# Nanobody mutations at the interface with ribosomal silencing factor RsfS

Target, ribosomal silencing factor RsfS from Chloroflexota: MNLSPDTRRERRRSLEPAKLAHLIVDLLEEHLAVEIVMLDLREITPLADFFVICTAESNRQTRMLQEIIAEELKKEHNTRPLSTEGEPASGWVLLDYNTVVVHIFSKETRAFYRLEELWKEAPVVLKIQ

Starting nanobody, numbered sequentially along the chain: QVQLQESGGGLVQAGGSLRLSCAASGITLSNAVAAWYRQTPGKQRERIAIILLRDLAAYVDSVKGRFTISRDDAKNTMYLQMNSLIPEDTAVYYCNLPNPTYRKVEDFWGRGTQVTVSS

Predicted structure:
Amino acid sequence: MNLSPDTRRERRRSLEPAKLAHLIVDLLEEHLAVEIVMLDLREITPLADFFVICTAESNRQTRMLQEIIAEELKKEHNTRPLSTEGEPASGWVLLDYNTVVVHIFSKETRAFYRLEELWKEAPVVLKIQ
Amino acid sequence: QVQLQESGGGLVQAGGSLRLSCAASGITLSNAVAAWYRQTPGKQRERIAIILLRDLAAYVDSVKGRFTISRDDAKNTMYLQMNSLIPEDTAVYYCNLPNPTYRKVEDFWGRGTQVTVSS
């Protein structure tokens, strides 16, 4: 066991899943990502609580969004992703923050995969154009 | 170079089961997004299952409850377990990497494996 009382308290200081998802949405909107959708997966799967899905209008914006999310969460909330997948040029970047999974699409790739249709039974917490 | 190879197809009677495999080289599948598609003659290729980070999976309604997508990190292989097969499942099945770090999202496809379900 690597957990101590102090370690347990520090882990409780991390953002709750809904607050983490809303923070990410705010960062995306502030940096001009479009078509932002937050899906509630808590009644759908035990593997994640929320998806945050957005569209970036360029590879440069995709990289900026990825970097801003990582830097803000690390600096202000001591939170790092479990993993990241995809590069900006691929048109689909995933940031896995355990309870929240962020999807940054190009417009073309989002239209092609229509990912949110596979989770159409998940409640939409918010949608920002 | 990324290469995908499907196997495990064949002829099976209705109600039977098959497991399809998609072996990958040139990419590590453990955290990759991957999908299964199928195509019948005269129709467009249809996505039927997707697997995301940490094995989050979703399915189209026509296969939900009967098909299971999974992967085996040690073998760098994705699977599609197909149970309770019906003749309408007859198709060529393709694996796909929709979010490859190396190329366009839709560029990595296998050559396909035929599944034929007889009554």
């Amino acid at each position: 066991m690597n957990l101590s009382p102090d370690t347990r308290r520090e882990r409780r200081r991390s953002l709750e899943p809904a607050k983490l998802a809303h923070l990410i949405v705010d960062l995306l909107e502030e940096h001009l990502a479009v078509e932002i959708v937050m899906l509630d997966l808590r009644e759908i799967t035990p593997l994640a609580d929320f998806f945050v899905i957005c569209t970036a209008e360029s590879n440069r914006q995709t990289r900026m969004l990825q970097e801003i999310i990582a830097e803000e969460l690390k600096k202000e909330h001591n939170t790092r992703p479990l993993s990241t997948e995809g590069e900006p040029a691929s048109g689909w970047v995933l940031l896995d923050y355990n309870t929240v999974v962020v999807h940054i699409f190009s417009k073309e790739t989002r239209a092609f995969y229509r990912l949110e249709e596979l989770w159409k039974e998940a409640p939409v917490v918010l949608k920002i154009q | 170079q990324v290469q995908l190879q499907e196997s495990g197809g064949g002829l099976v009677q209705a109600g039977g089961s098959l497991r399809l495999s998609c072996a990958a080289s040139g990419i590590t599948l453990s955290n990759a997004v991957a999908a299964w598609y199928r195509q019948t003659p005269g129709k467009q290729r249809e996505r039927i299952a997707i697997i995301l980070l940490r094995d989050l999976a979703a399915y189209v309604d026509s296969v939900k409850g009967r098909f299971t997508i999974s992967r085996d990190d040690a073998k760098n292989t994705m699977y599609l377990q197909m149970n309770s097969l019906i003749p309408e499942d007859t198709a060529v099945y393709y694996c796909n990497l929709p979010n490859p770090t190396y190329r366009k999202v839709e560029d990595f496809w296998g050559r396909g494996t035929q599944v034929t379900v007889s009554s």

All structures and binding effects were predicted from modelled interfaces, and none was measured.

## 1. Leu53→Tyr

Leu53→Tyr, in the nanobody's CDR2, lowered predicted affinity relative to the starting design, which remained the template. Leucine had rested against target Glu85, Leu94 and Asp96 on the β-sheet. The variant could not be placed reliably, but a rigid aromatic ring may have been too bulky for this site.

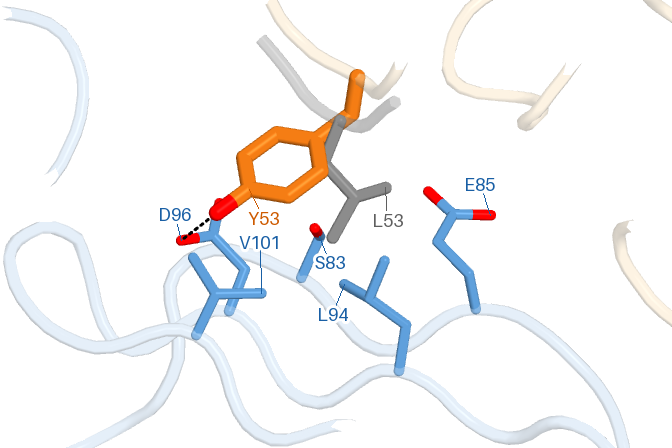
Leu53→Tyr near target Glu85, Leu94 and Asp96, with the old side chain gray, the new one orange and target residues blue. Only one of the repeated predictions is pictured each time, with dashes for its possible hydrogen bonds; the text counts only contacts that most of the models share.

## 2. Leu56→Gly, Thr101→Asp

With Leu56→Gly in CDR2 and Thr101→Asp in CDR3, predicted affinity was much lower. Leu56 had covered target Thr45, Leu47, Ala48 and Phe51, while Thr101 only grazed target Gly86 and Glu87. No dependable binding mode emerged. Glycine removed a hydrophobic side chain and aspartate added negative charge near a glutamate, so either could have been responsible.

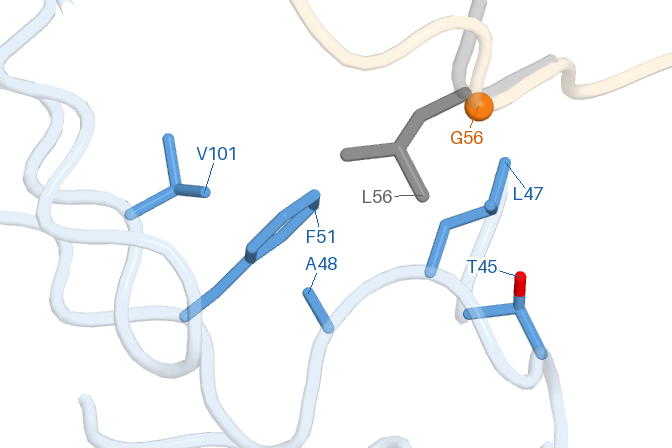
Leu56→Gly near target Thr45, Leu47, Ala48 and Phe51, with the variant laid onto the template's pose.

## 3. Ala58→Lys

Predicted affinity was far lower for Ala58→Lys in CDR2. The alanine methyl group had fitted against target Leu118 and Trp119. Although the variant's placement was uncertain, a long, charged side chain probably suited neither the available space nor its hydrophobic character.

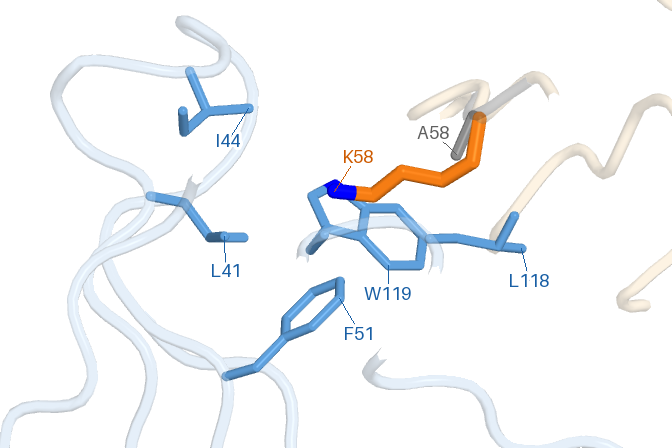
Ala58→Lys near target Phe51, Leu118 and Trp119, with the variant laid onto the template's pose.

## 4. Leu56→Tyr, Asn99→Leu

Combining Leu56→Tyr with Asn99→Leu in CDR3 gave lower predicted affinity. Asn99 had hydrogen-bonded to target Ser90 and the backbone of target Trp92, which a leucine side chain cannot do. Tyrosine also brought extra bulk to the patch around target Leu47 and Phe51. The complex was not modelled convincingly, and the two effects could not be separated.

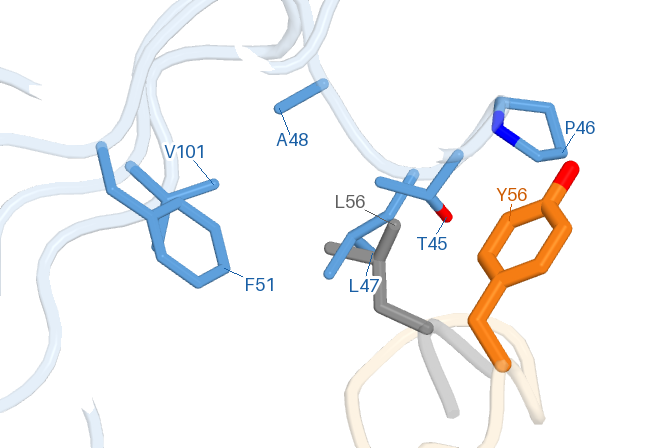
Leu56→Tyr beside target Thr45, Leu47, Ala48 and Phe51.

## 5. Pro100→Leu, Arg103→Asp

The CDR3 mutations Pro100→Leu and Arg103→Asp gave much higher predicted affinity, and this variant became the template. Pro100 had only brushed target Ser90. Leu100 lay against target Gly86 and Trp92 and made a backbone-to-backbone hydrogen bond with target Glu87. Unlike proline, leucine has a backbone NH to donate, which may have helped the loop settle.

Neither residue at binder position 103 had a persistent target contact, but a contribution from the charge reversal could not be excluded. Elsewhere, binder Ile50 gained contact with target Trp119, and binder Asp61 came near the like-charged target Glu121.

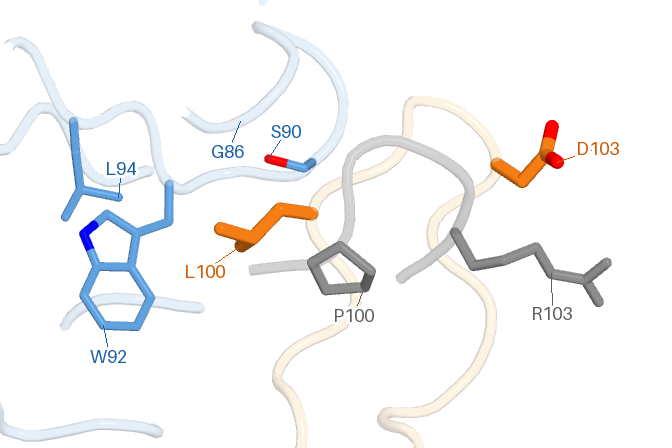
Pro100→Leu and Arg103→Asp, with target Gly86, Ser90, Trp92 and Leu94.

## 6. Arg54→Lys, Leu56→Arg

Arg54→Lys together with Leu56→Arg left predicted affinity far lower. Arg54, in CDR2, had formed a salt bridge with target Asp96 and hydrogen bonds to the backbone of target Leu47 and Asn98. Lysine keeps the charge but lacks the branched guanidinium group that can span such partners. Arg56 also put a charge where leucine had met a nonpolar surface. Both explanations were tentative because the variant's orientation was unresolved.

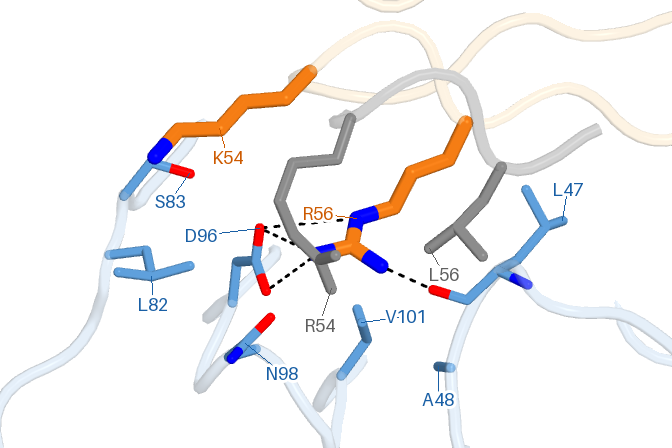
Arg54→Lys and Leu56→Arg near target Leu47, Ala48, Asp96 and Asn98.

## 7. Ala57→Val, Leu100→Met

For Ala57→Val with Leu100→Met, predicted affinity was much lower. The nanobody adopted a different pose. Met100 kept no steady hold on the target, losing leucine's contacts with target Gly86, Glu87 and Trp92. Binder position 57 shifted from a marginal contact with target Trp119 to equally marginal ones with target Glu85 and Trp92. The contacts did not reveal which mutation caused the move.

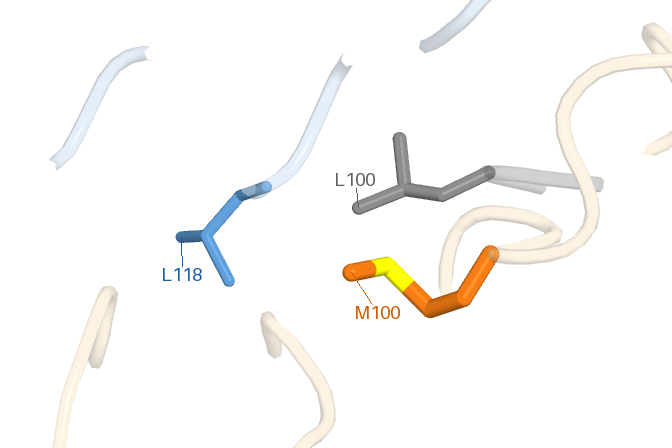
Leu100→Met and target Leu118, with the old binder laid onto the new pose.

## 8. Leu52→Tyr, Leu53→Ile, Ala58→Asn

The CDR2 set Leu52→Tyr, Leu53→Ile and Ala58→Asn produced far lower predicted affinity. In the template, Leu52 sat among target Phe51, Trp92 and Trp119, Leu53 met target Leu94, Asp96 and Val101, and Ala58 adjoined target Leu118 and Trp119. The variant had no trustworthy pose. Added bulk, altered branching or a polar amide could each have disturbed this largely hydrophobic fit.

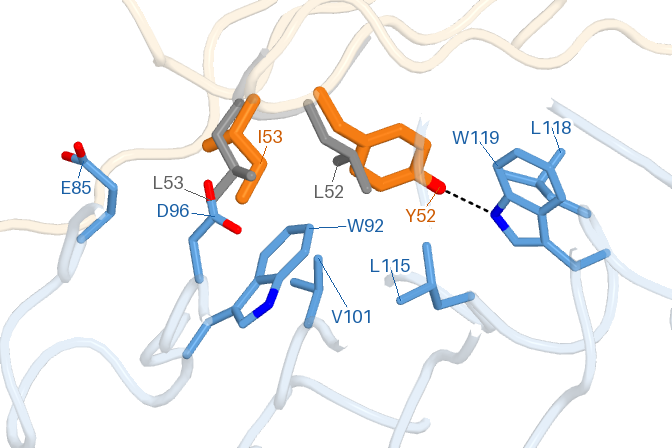
Leu52→Tyr and Leu53→Ile near target Trp92, Asp96, Val101 and Trp119.

## 9. Ala32→Ile, Leu52→Asp, Asp55→Ile

Predicted affinity was much lower with Ala32→Ile in CDR1 and Leu52→Asp and Asp55→Ile in CDR2. Ala32 and Asp55 had been at the fringe, near target Glu85 and Leu47 respectively. Burying a carboxylate in place of Leu52 among the target's aromatic rings was a plausible cause, although that mutation was not isolated and the binding mode was uncertain.

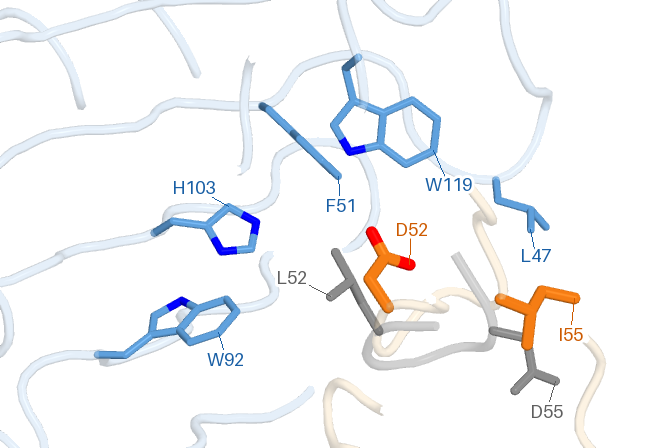
Leu52→Asp and Asp55→Ile near target Leu47, Phe51, Trp92 and Trp119.

## 10. Leu56→Met, Tyr59→Asp, Tyr102→Phe

Leu56→Met, Tyr59→Asp and Tyr102→Phe left predicted affinity about the same and were not carried forward. Met56 retained target Leu47 and Phe51 but lost Ala48, suggesting that another flexible hydrophobic side chain could serve there. Binder position 59 remained peripheral to target Leu118, as did position 102 to target Ala89. Binder Arg54 lost some packing against target Asp96.

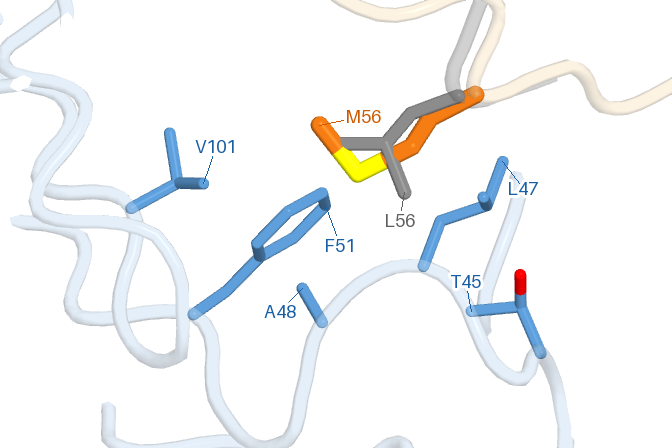
Leu56→Met beside target Leu47, Ala48 and Phe51.

## 11. Thr101→Tyr

Thr101→Tyr yielded higher predicted affinity and was adopted into the template. Threonine had scarcely reached target Glu87 and Ser90. Tyrosine lay against target Gly86 and hydrogen-bonded to target Glu85, while binder Asp107 gained contact with target Tyr113. Glycine leaves its backbone exposed, which may have offered a surface for the larger, flat side chain.

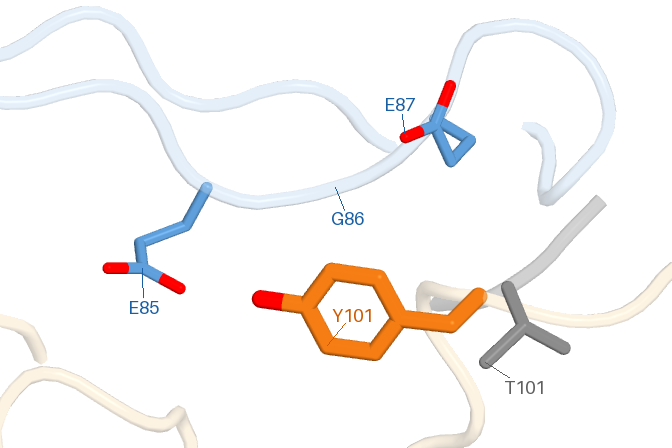
Thr101→Tyr beside target Glu85, Gly86 and Glu87.

## 12. Val33→Ala

Shortening a CDR1 side chain by Val33→Ala made predicted affinity far lower. Valine had contacted target Trp92 and Leu94. The variant was modelled in another pose, with Ala33 only just reaching target Leu118. Valine's branched side chain therefore appeared to help seat the nanobody on the β-sheet.

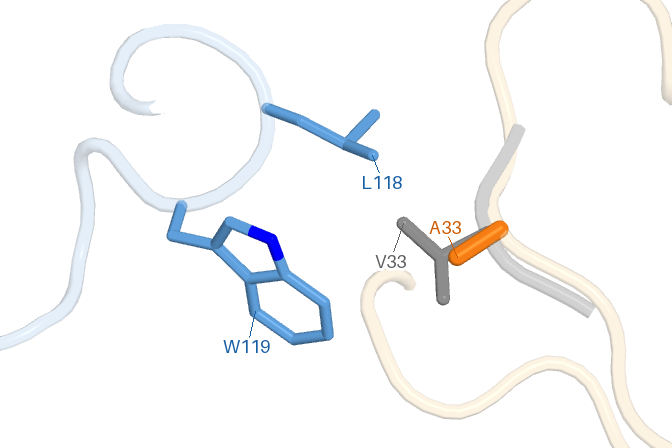
Val33→Ala near target Leu118 and Trp119, with the old binder laid onto the new pose.

## 13. Leu56→Ile, Ala58→Gly, Lys104→Gly

Predicted affinity was higher with Leu56→Ile, Ala58→Gly and Lys104→Gly, and all three entered the template. Ile56 kept target Leu47 and Phe51 but not Ala48. Gly58 had only slight contact with target Leu118 and Trp119, and binder position 104 had no lasting contact before or after. In the framework, Lys64 gained contact with target Glu121, while Asp61 lost its salt bridge to target Lys120.

The mutated residues made no new contacts that explained the gain. A small repositioning of the nanobody was possible, but no single mutation could be credited.

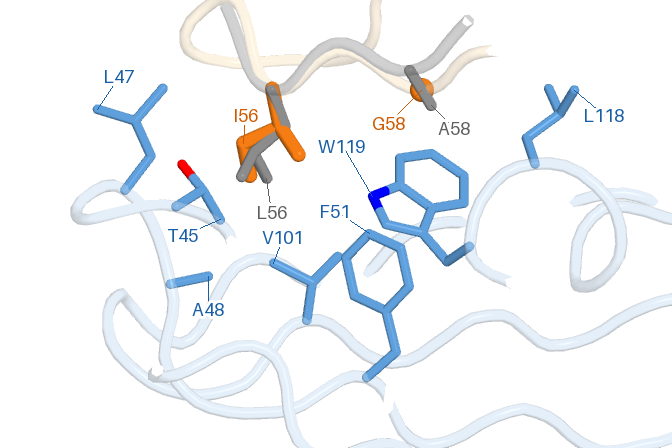
Leu56→Ile and Ala58→Gly near target Leu47, Phe51, Leu118 and Trp119.

## 14. Ile56→Thr

Ile56→Thr resulted in lower predicted affinity. Threonine still touched target Phe51 but no longer Leu47. Binder Leu53 shifted from target Val101 toward Glu85, and binder Leu100 lost target Gly86. Both isoleucine and threonine are β-branched, so the loss pointed to a need for hydrophobic surface and reach beyond branching alone.

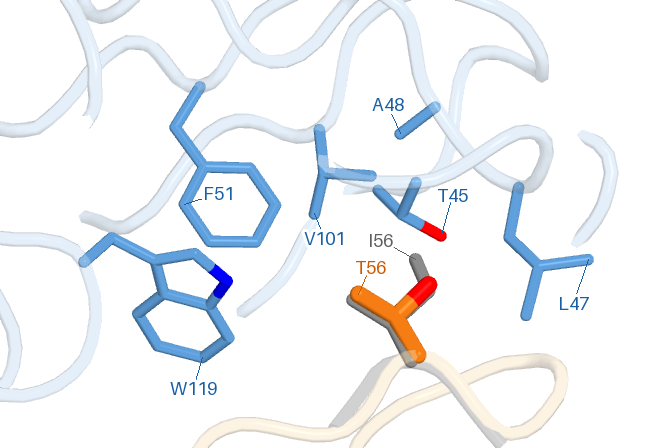
Ile56→Thr beside target Leu47, Ala48 and Phe51.

## 15. Leu52→Ala, Leu53→Met, Leu100→Arg

The variant carrying Leu52→Ala, Leu53→Met and Leu100→Arg had much lower predicted affinity. Ala52 lost leucine's contacts with target Phe51, Trp92 and Trp119, whereas Met53 kept the same partners as Leu53. Arg100 formed a salt bridge with target Glu85 and touched target Gly86 and Leu94, but gave up target Trp92 and the backbone bonds to Glu87 and Ser90.

Binder Tyr101 also lost target Gly86, and binder Lys64 its packing on target Glu121. The new charge pair apparently did not offset the combined losses.

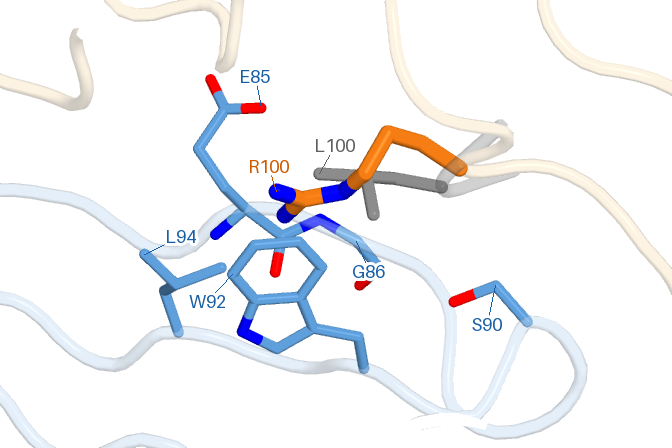
Leu100→Arg near target Glu85, Gly86, Trp92 and Leu94.

## 16. Asn31→Lys, Arg54→Gln, Ile56→Leu

Asn31→Lys, Arg54→Gln and Ile56→Leu together lowered predicted affinity. Gln54 hydrogen-bonded to target Asp96, but lacked arginine's salt bridge and its bonds to the backbone of target Leu47 and Asn98. Leu56 regained target Ala48, and Lys31 only skimmed target Glu85. Binder Leu53 traded target Val101 for Glu85, and binder Lys64 stopped packing against target Glu121. Loss of the arginine network was a likely contributor, though returning to Leu56 may also have mattered.

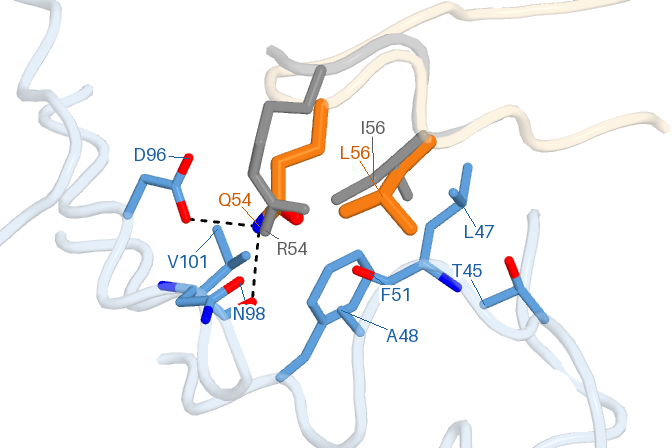
Arg54→Gln and Ile56→Leu near target Leu47, Phe51, Asp96 and Asn98.

## 17. Tyr101→Phe

Predicted affinity was essentially unchanged by Tyr101→Phe, and the template kept tyrosine. Tyr101 had hydrogen-bonded to target Glu85 and the Gly86 backbone, and had lain along Gly86 and Glu87. Phenylalanine only grazed target Glu87 and Ser90, while binder Asp103 gained a backbone hydrogen bond with target Ala89. The hydroxyl thus seemed dispensable, perhaps because the loop compensated, but the contacts did not fully explain the result.

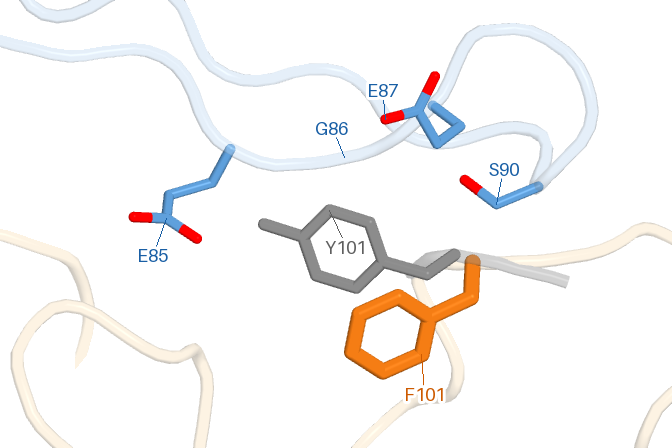
Tyr101→Phe near target Glu85, Gly86, Glu87 and Ser90.

## 18. Tyr59→Phe, Leu100→Tyr

With Tyr59→Phe and Leu100→Tyr, predicted affinity was lower. Binder position 59 stayed marginal to target Leu118. Tyr100 preserved the backbone bonds to target Glu87 and Ser90 but lay against target Glu85 and Gly86, leaving Trp92. Neighbouring Tyr101 lost target Gly86 and Glu87, although binder Asn31 gained a hydrogen bond to target Glu85. The two adjacent rings may have competed for the same stretch of target.

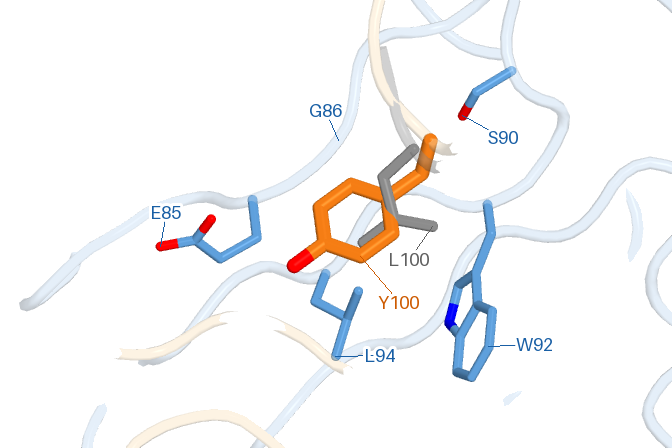
Leu100→Tyr near target Glu85, Gly86, Ser90 and Trp92.

## Final design

The best design was variant 13, which carried Leu56→Ile, Ala58→Gly, Pro100→Leu, Thr101→Tyr, Arg103→Asp and Lys104→Gly. Its predicted affinity was much higher than that of the starting nanobody, and its interface was modelled with confidence.

Final sequence: QVQLQESGGGLVQAGGSLRLSCAASGITLSNAVAAWYRQTPGKQRERIAIILLRDIAGYVDSVKGRFTISRDDAKNTMYLQMNSLIPEDTAVYYCNLPNLYYDGVEDFWGRGTQVTVSS

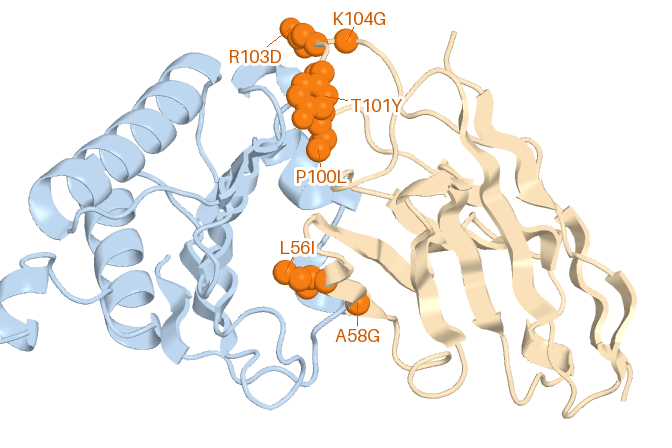
The final complex, with the target pale blue, the binder pale orange and side chains differing from the start as orange spheres.

## What the predictions favored

The predictions favored aliphatic side chains over the target's hydrophobic face. Binder Val33 met target Trp92 and Leu94, Leu52 sat among target Phe51, Trp92 and Trp119, and Leu53 covered target Leu94 and Val101. Binder position 56 suited isoleucine, leucine or methionine against target Leu47 and Phe51, while position 58 suited glycine or alanine beside target Leu118 and Trp119. Binder Ile50 and Pro98, never mutated, completed this surface.

At the edges, the models favored binder Arg54 for target Asp96 and the nearby backbone, and Leu100 for touching target Trp92 while bonding through its backbone to Glu87 and Ser90. Either tyrosine or phenylalanine served at binder position 101. The final model also paired binder Arg47 and Asp107 with target Tyr113, and binder Lys64 with target Glu121, though these were not tested directly.

The clearest mutations to avoid, each predicted to weaken binding on its own, were Val33→Ala, Leu53→Tyr, Ile56→Thr and Ala58→Lys. Replacing Leu52, Arg54 or Leu100 was also disfavored, although that evidence came only from variants with several mutations.